Building a minibinder against the CdiI immunity protein domain of Agrobacterium

The target was the CdiI immunity protein domain-containing protein from Agrobacterium, possibly one domain of a longer protein. Immunity proteins of this family protect bacteria from the toxins used in contact-dependent growth inhibition.

Target sequence: MSNTTIIERIKTTWYDFSVGELALTAFIDNYHRDVDAPEGLPYPLIVEAREIAHELQALVWAIKEDCVVDTLPAFRSLTAWIAKVQALRN

The binder was a 92-residue minibinder, and the first parent sequence was this one.

Starting design: MIKIKKEELIEWLEILKEDLEAILEFYEENGASEEQIESTEEVIERLEKLLEEVEKSEDEVVKIDEKEYFRIFGQAINIKLEYLDFKQRKNN

Structure prediction before any mutation:
Amino acid sequence: MSNTTIIERIKTTWYDFSVGELALTAFIDNYHRDVDAPEGLPYPLIVEAREIAHELQALVWAIKEDCVVDTLPAFRSLTAWIAKVQALRN
Amino acid sequence: MIKIKKEELIEWLEILKEDLEAILEFYEENGASEEQIESTEEVIERLEKLLEEVEKSEDEVVKIDEKEYFRIFGQAINIKLEYLDFKQRKNN
Repeated sequence: MSNTTIIERIKTTWYDFSVGELALTAFIDNYHRDVDAPEGLPYPLIVEAREIAHELQALVWAIKEDCVVDTLPAFRSLTAWIAKVQALRN
Repeated sequence: MIKIKKEELIEWLEILKEDLEAILEFYEENGASEEQIESTEEVIERLEKLLEEVEKSEDEVVKIDEKEYFRIFGQAINIKLEYLDFKQRKNN
């Protein structure tokens, strides 16, 4: 039960979000919980994930406040992060 | 509602569409499943339709239904993630 378990849970919640079965806030909560799990992701990836989660949360708040937003940076960072973690398993 | 600068949204949609078009070519050349190819084509079409709608707007800031916005971009990013996974398996 290692990095493979963590990435599979993240990909599952991402898929549910992408098909409209999961709200963005729920995805963020699950992402936060998964990266804080003690299964041993390298520390730099944990730090990076926490920054991404904070960016996503800020996005949720900006949308709620009816602000003009740019979603690209956060989603680009998340995609790159997932790719890094996937590479660890192999 | 999500509010995004029209100019920024157009740039974002064009980049994502180009990325997915490159993925589609890779899939066709590398024996990806019919389902992967069809999913990628469908998402490209949705991106093209949204791009056309956004380009018609006269407003500097575009308002989009939050649910529809995240569905389109979520699906596009999911295609990219599946592509990276596909490449990883091919290289093993």

The site on the target was mostly helical. Trp14, Tyr15, Phe17, Leu24, Ile63, Leu72 and Phe75 offered greasy and aromatic surface, Thr71 and Thr79 added polar groups, and the loop from Asp66 to Asp70 brought negative charge at both ends. The binder met it mainly with its first strand, first helix and third helix. All the structures and outcomes described here are computational predictions from a structural model, likely but not verified by experiment. Each variant was compared with the parent sequence of the moment, and replaced it only if it ranked better.

The first variant carried Y69L, in the binder's third helix. It ranked worse, so the parent sequence stayed. Tyr69 had packed against target Thr71 and hydrogen-bonded to it; Leu69 kept no steady contact with the target. Leucine has neither the aromatic ring nor the hydroxyl of tyrosine, which probably explains the loss.

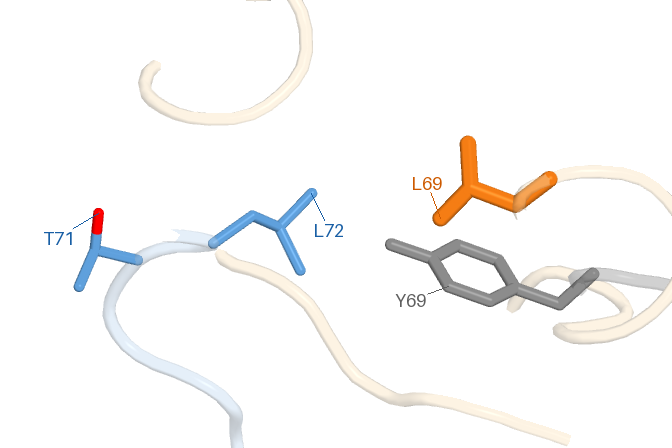
Close-up of Y69L, with the old side chain in gray, the new one in orange, and target residues Thr71 and Leu72 in blue. Only one of the repeated predictions is pictured each time, with dashes for its possible hydrogen bonds; the text counts only contacts that most of the models share.

Next came L81P, further along the same helix. This substitution was predicted to be damaging and was not kept. Leu81 had packed on target Thr79 and Ile82, and Pro81 held only Ile82. Proline also fits poorly inside a helix, so the strain may have reached beyond this one side chain.

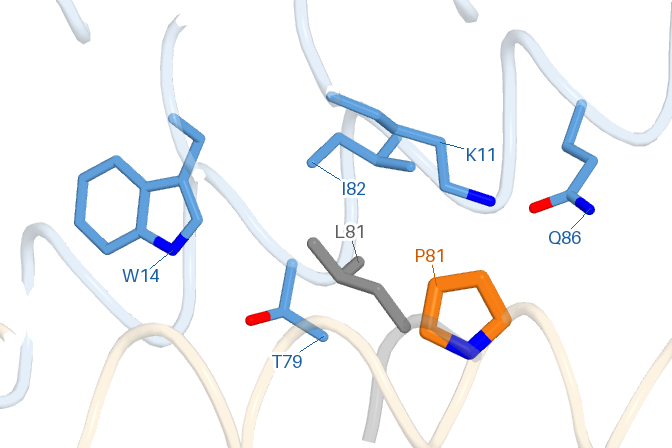
Close-up of L81P, with target residues Lys11, Trp14, Thr79, Ile82 and Gln86.

The third variant was I15V, in the first helix. It was predicted to be tolerated, ranking level with the parent sequence, which was retained. Neither Ile15 nor Val15 had a steady contact with the target, and the two side chains are much alike, so little change would be expected.

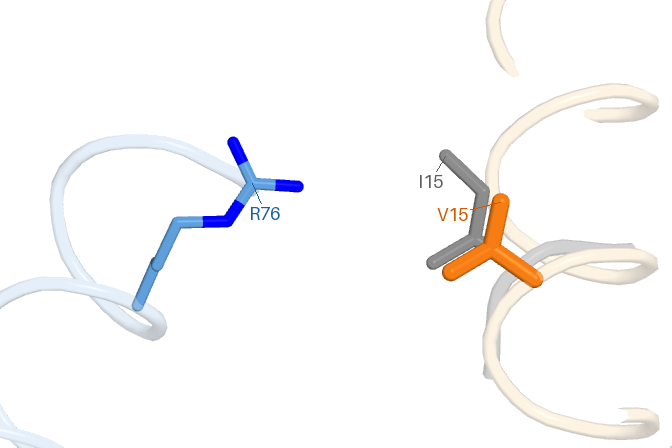
Close-up of I15V, with target residue Arg76.

I2W followed, at the start of the first strand. It ranked worse, and isoleucine stayed in the parent sequence. Ile2 had packed on target Ile63. Trp2 touched Ile63, Thr71 and Phe75, yet binder Phe70 lost its own contact with Ile63. More contact did not mean a better prediction here; the bulk of tryptophan may have disturbed its neighbors.

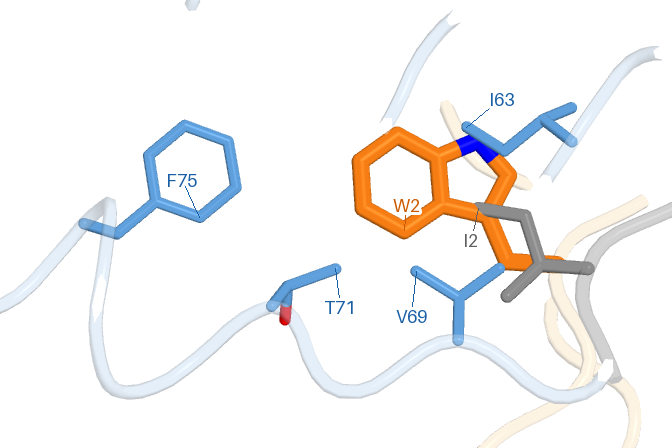
Close-up of I2W, with target residues Ile63, Val69, Thr71 and Phe75.

In the third helix, G74K was tried next. It was expected to hurt, and the parent sequence was unchanged. Gly74 had only grazed target Trp14 and Ser18. Lys74 packed on Phe17 and Ser18 and its side chain hydrogen-bonded to the backbone of Phe17, but binder Phe70 lost its packing on Phe17. A long side chain probably crowded a place where glycine had left room.

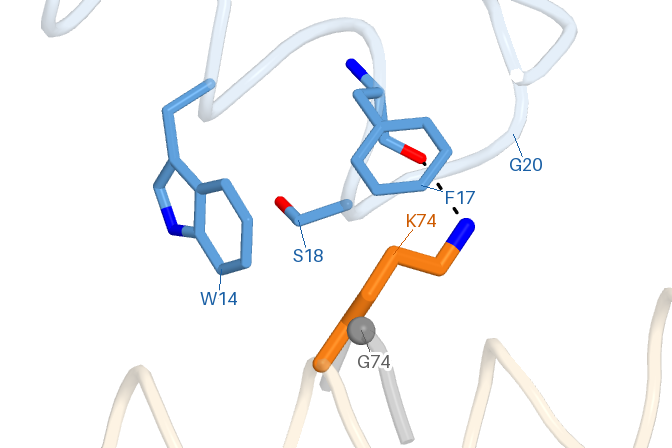
Close-up of G74K, with target residues Trp14, Phe17, Ser18 and Gly20.

One position along was Q75K. The model rated it neutral, and glutamine stayed. Both Gln75 and Lys75 made only light contact with target Ser18, which suggests that this spot asked little of its side chain.

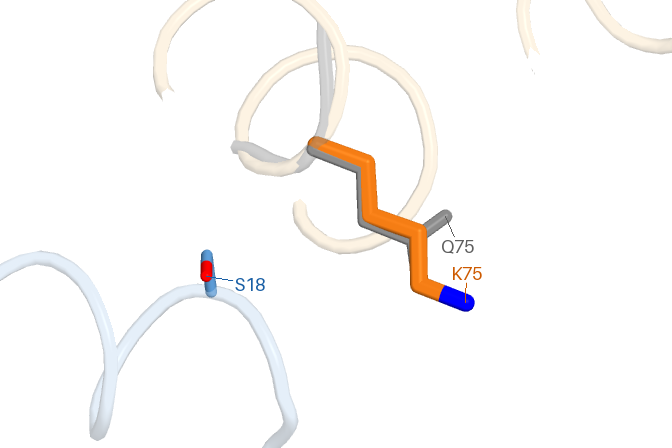
Close-up of Q75K, with target residue Ser18.

The next variant paired K3R, in the first strand, with R71Q, in the third helix. Together they were predicted to be tolerated, with no gain to carry forward. Lys3 had packed on target Asp66 and Val68, formed a salt bridge with Asp66 and paired backbone to backbone with Val69. Arg3 kept the packing and the backbone pairing and added Cys67, though the salt bridge was no longer seen. At position 71, arginine had barely met target Ser18 and Val19, while Gln71 packed on Val19. Arginine and lysine share a positive charge, which may be why the exchange at position 3 showed no clear cost.

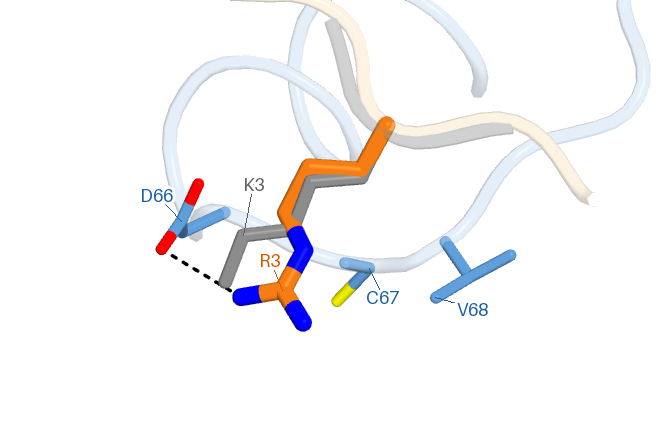
Close-up of K3R, with target residues Asp66, Cys67 and Val68.

Y69K returned to the tyrosine in the third helix. It ranked far worse, and tyrosine remained. Lys69 still packed on target Thr71 and hydrogen-bonded to it, so the direct contacts do not explain so large a drop. What lysine lacks, as leucine did, is the aromatic ring, and that may be what mattered.

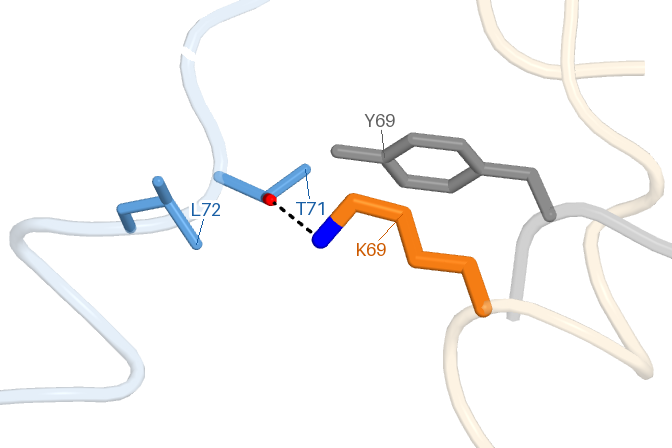
Close-up of Y69K, with target residues Thr71 and Leu72.

R71V, also in the third helix, was tested alone. It ranked better and became the new parent sequence. Arg71 had only skimmed target Ser18 and Val19, whereas Val71 packed on Val19. A small greasy side chain probably suits a greasy partner better than a charged one does.

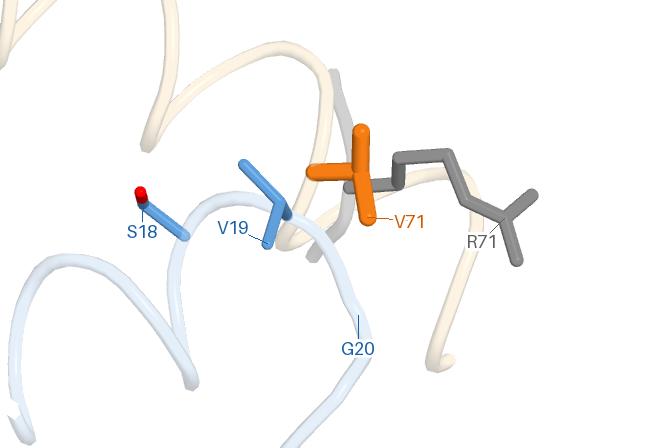
Close-up of R71V, with target residues Ser18, Val19 and Gly20.

Two first-helix substitutions then came together, E8V and I15E. The pair was predicted to be advantageous and was carried forward. Glu8 had sat near target Asp70, negative beside negative, and Val8 removed that clash of charge. Ile15 had no steady contact, while Glu15 formed a salt bridge with target Arg76. Both changes make sense as electrostatics, but they were not tested apart, so the gain cannot be divided between them.

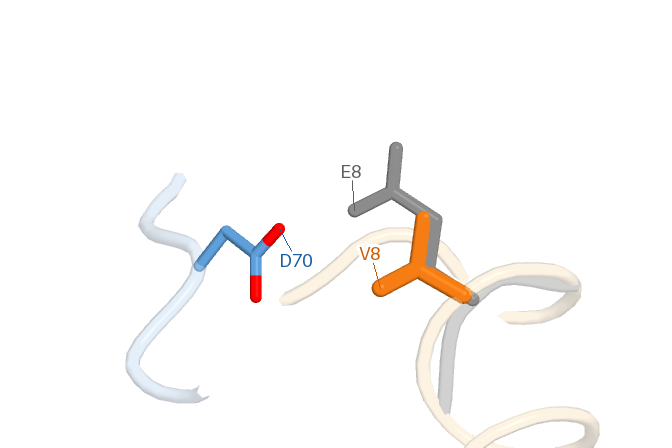
Close-up of E8V, with target residue Asp70.

N78Q and Q88R, both in the third helix, were combined next. This variant ranked worse and was dropped. Asn78 had packed on target Trp14 and hydrogen-bonded to Trp14 and Ser18; Gln78 only brushed Trp14. Gln88 had hydrogen-bonded to target Asn90, and Arg88 instead lay close to target Arg89, like charge near like. Either change could have contributed.

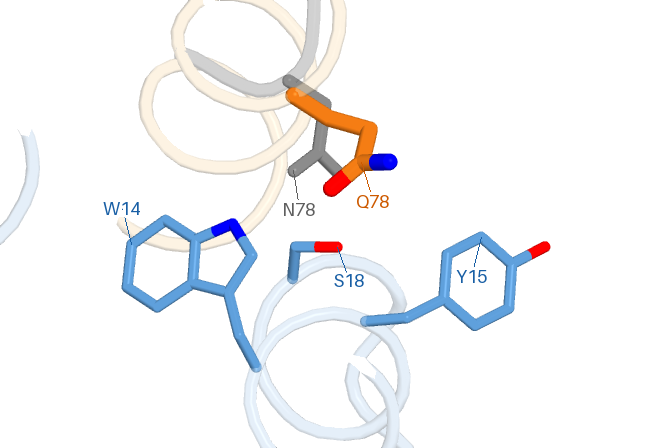
Close-up of N78Q, with target residues Trp14, Tyr15 and Ser18.

The following variant joined K3R with W12N, in the first helix. It was expected to help and became the parent sequence. Arg3 kept its packing on target Asp66 and Val68 and its backbone pairing with Val69, but lost the hydrogen bond and salt bridge that Lys3 had made to Asp66. Trp12 had packed on target Leu72; Asn12 did too, and added a hydrogen bond to Asp70. A small polar residue may sit more easily beside a charged aspartate than a large aromatic one, though the pair was not separated.

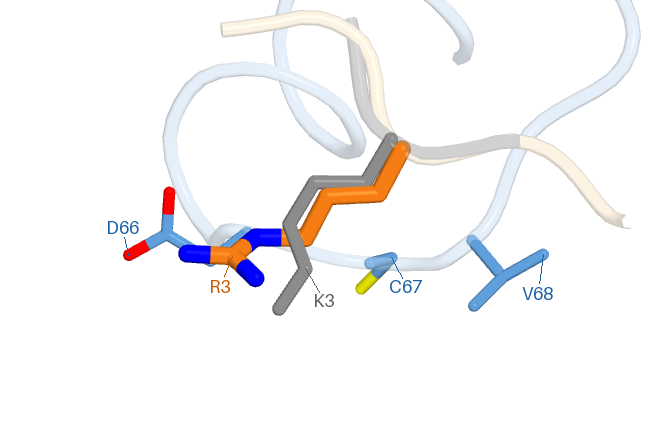
Close-up of K3R, with target residues Asp66, Cys67 and Val68.

N12W and V71R then put the original residues back at two positions. The combination ranked far worse and was discarded. Trp12 packed on target Leu72 and Phe75 but gave up the hydrogen bond to Asp70, and neither Val71 nor Arg71 did more than skim the target around Ser18 and Val19. Binder Leu16 and Phe73 also lost packing, on Leu72 and Phe75 respectively. The bulk of tryptophan may have displaced them, but the share of each substitution is unknown.

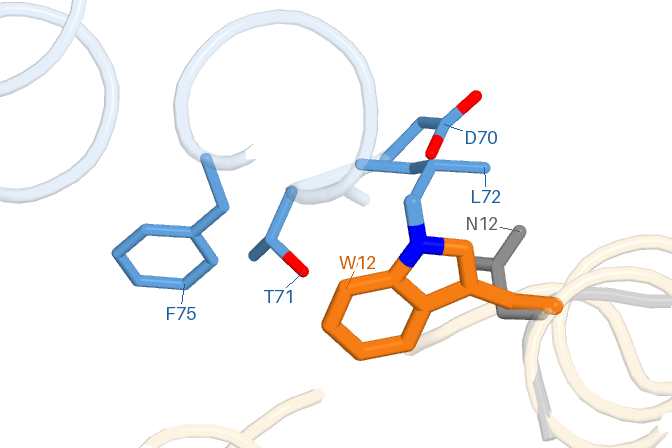
Close-up of N12W, with target residues Asp70, Thr71, Leu72 and Phe75.

I4V, in the first strand, was next. It was predicted to be tolerated, and isoleucine stayed. Ile4 had lightly touched target Val68, Val69 and Asp70, and Val4 still touched the two valines. The side chains are so similar that a level result is unsurprising.

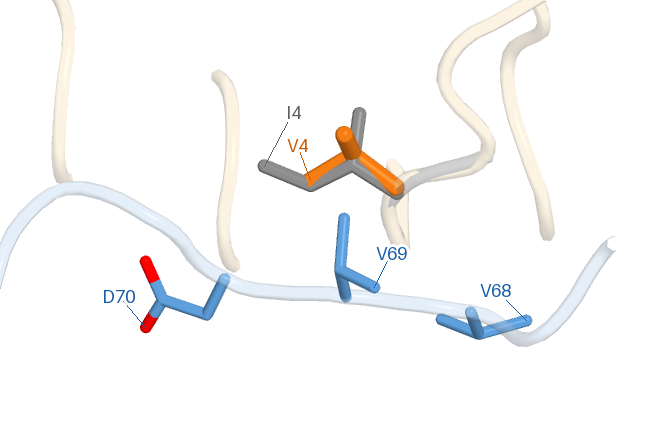
Close-up of I4V, with target residues Val68, Val69 and Asp70.

R3V was then combined with L81A, in the third helix. The pair was predicted to be badly damaging, and the parent sequence stood. Val3 kept the contacts of Arg3 with target Asp66, Val68 and Val69, but had no positive charge to offer Asp66. Leu81 had packed on Trp14, Thr79 and Ile82, and Ala81 only grazed its neighbors. Lost charge and lost greasy bulk are both plausible causes, and nothing here separates them.

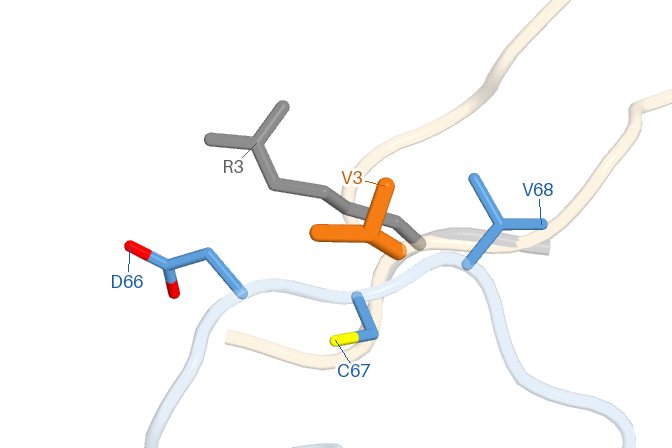
Close-up of R3V, with target residues Asp66, Cys67 and Val68.

N12D changed the first helix again. It ranked about level, and asparagine was kept. Asp12 lost the hydrogen bond to target Asp70 and placed a negative charge near it, yet still packed on Leu72. That retained packing may have offset the poorer match of charge.

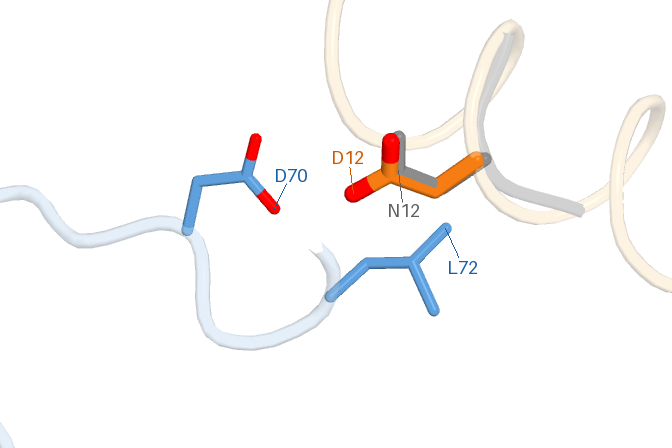
Close-up of N12D, with target residues Asp70 and Leu72.

I2V went back to the first strand. It too was predicted to be tolerated, and isoleucine stayed. Ile2 had packed on target Ile63; Val2 touched Ile63 and Val69 only lightly, while binder Phe70 gained packing on Ile63. That gain may have made up for the smaller side chain.

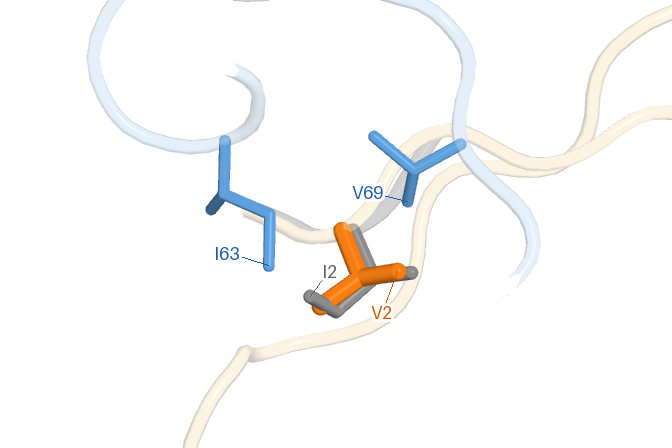
Close-up of I2V, with target residues Ile63 and Val69.

The best design overall was therefore the parent sequence set by K3R with W12N, which also carried R71V, E8V and I15E. It ranked far better than the starting design, and the model was confident of its interface, though whether it truly binds is unknown.

Final design: MIRIKKEVLIENLEELKEDLEAILEFYEENGASEEQIESTEEVIERLEKLLEEVEKSEDEVVKIDEKEYFVIFGQAINIKLEYLDFKQRKNN

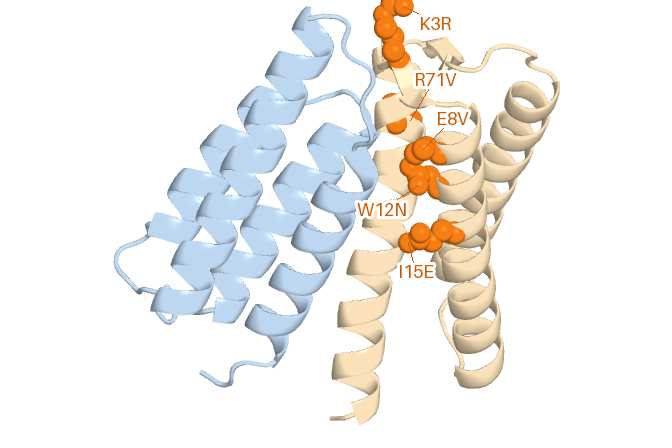
The whole final complex, with the target in pale blue, the binder in pale orange, and the side chains that differ from the start as orange spheres.

What, then, does this target want from a binder? The predictions favor a third helix that carries most of the interface. Position 69 should stay tyrosine, facing target Thr71, since both leucine and lysine ranked worse. Position 81 wants a greasy side chain against Trp14, Thr79 and Ile82; proline hurt, and alanine appeared in a pair that fared badly. Phe70, Phe73 and Ile77 supply greasy packing around Phe17, Leu72 and Phe75, although they were never varied. Position 71 favors valine beside Val19, position 74 favors glycine over lysine, and position 75 accepts glutamine or lysine.

In the first strand, position 2 takes isoleucine or valine but not tryptophan, and position 4 takes either isoleucine or valine. Position 3, beside Asp66, probably wants a positive charge, though its valine was tested only alongside L81A. In the first helix, a small polar residue at position 12 looks better than tryptophan, with asparagine and aspartate about equal, but tryptophan was compared only in pairs. Valine at position 8 and glutamate at position 15, near Asp70 and Arg76, helped as a pair. The things to avoid are bulk where the fit is close, a break in the third helix and, more tentatively, negative charge near Asp70, which was nonetheless tolerated at position 12.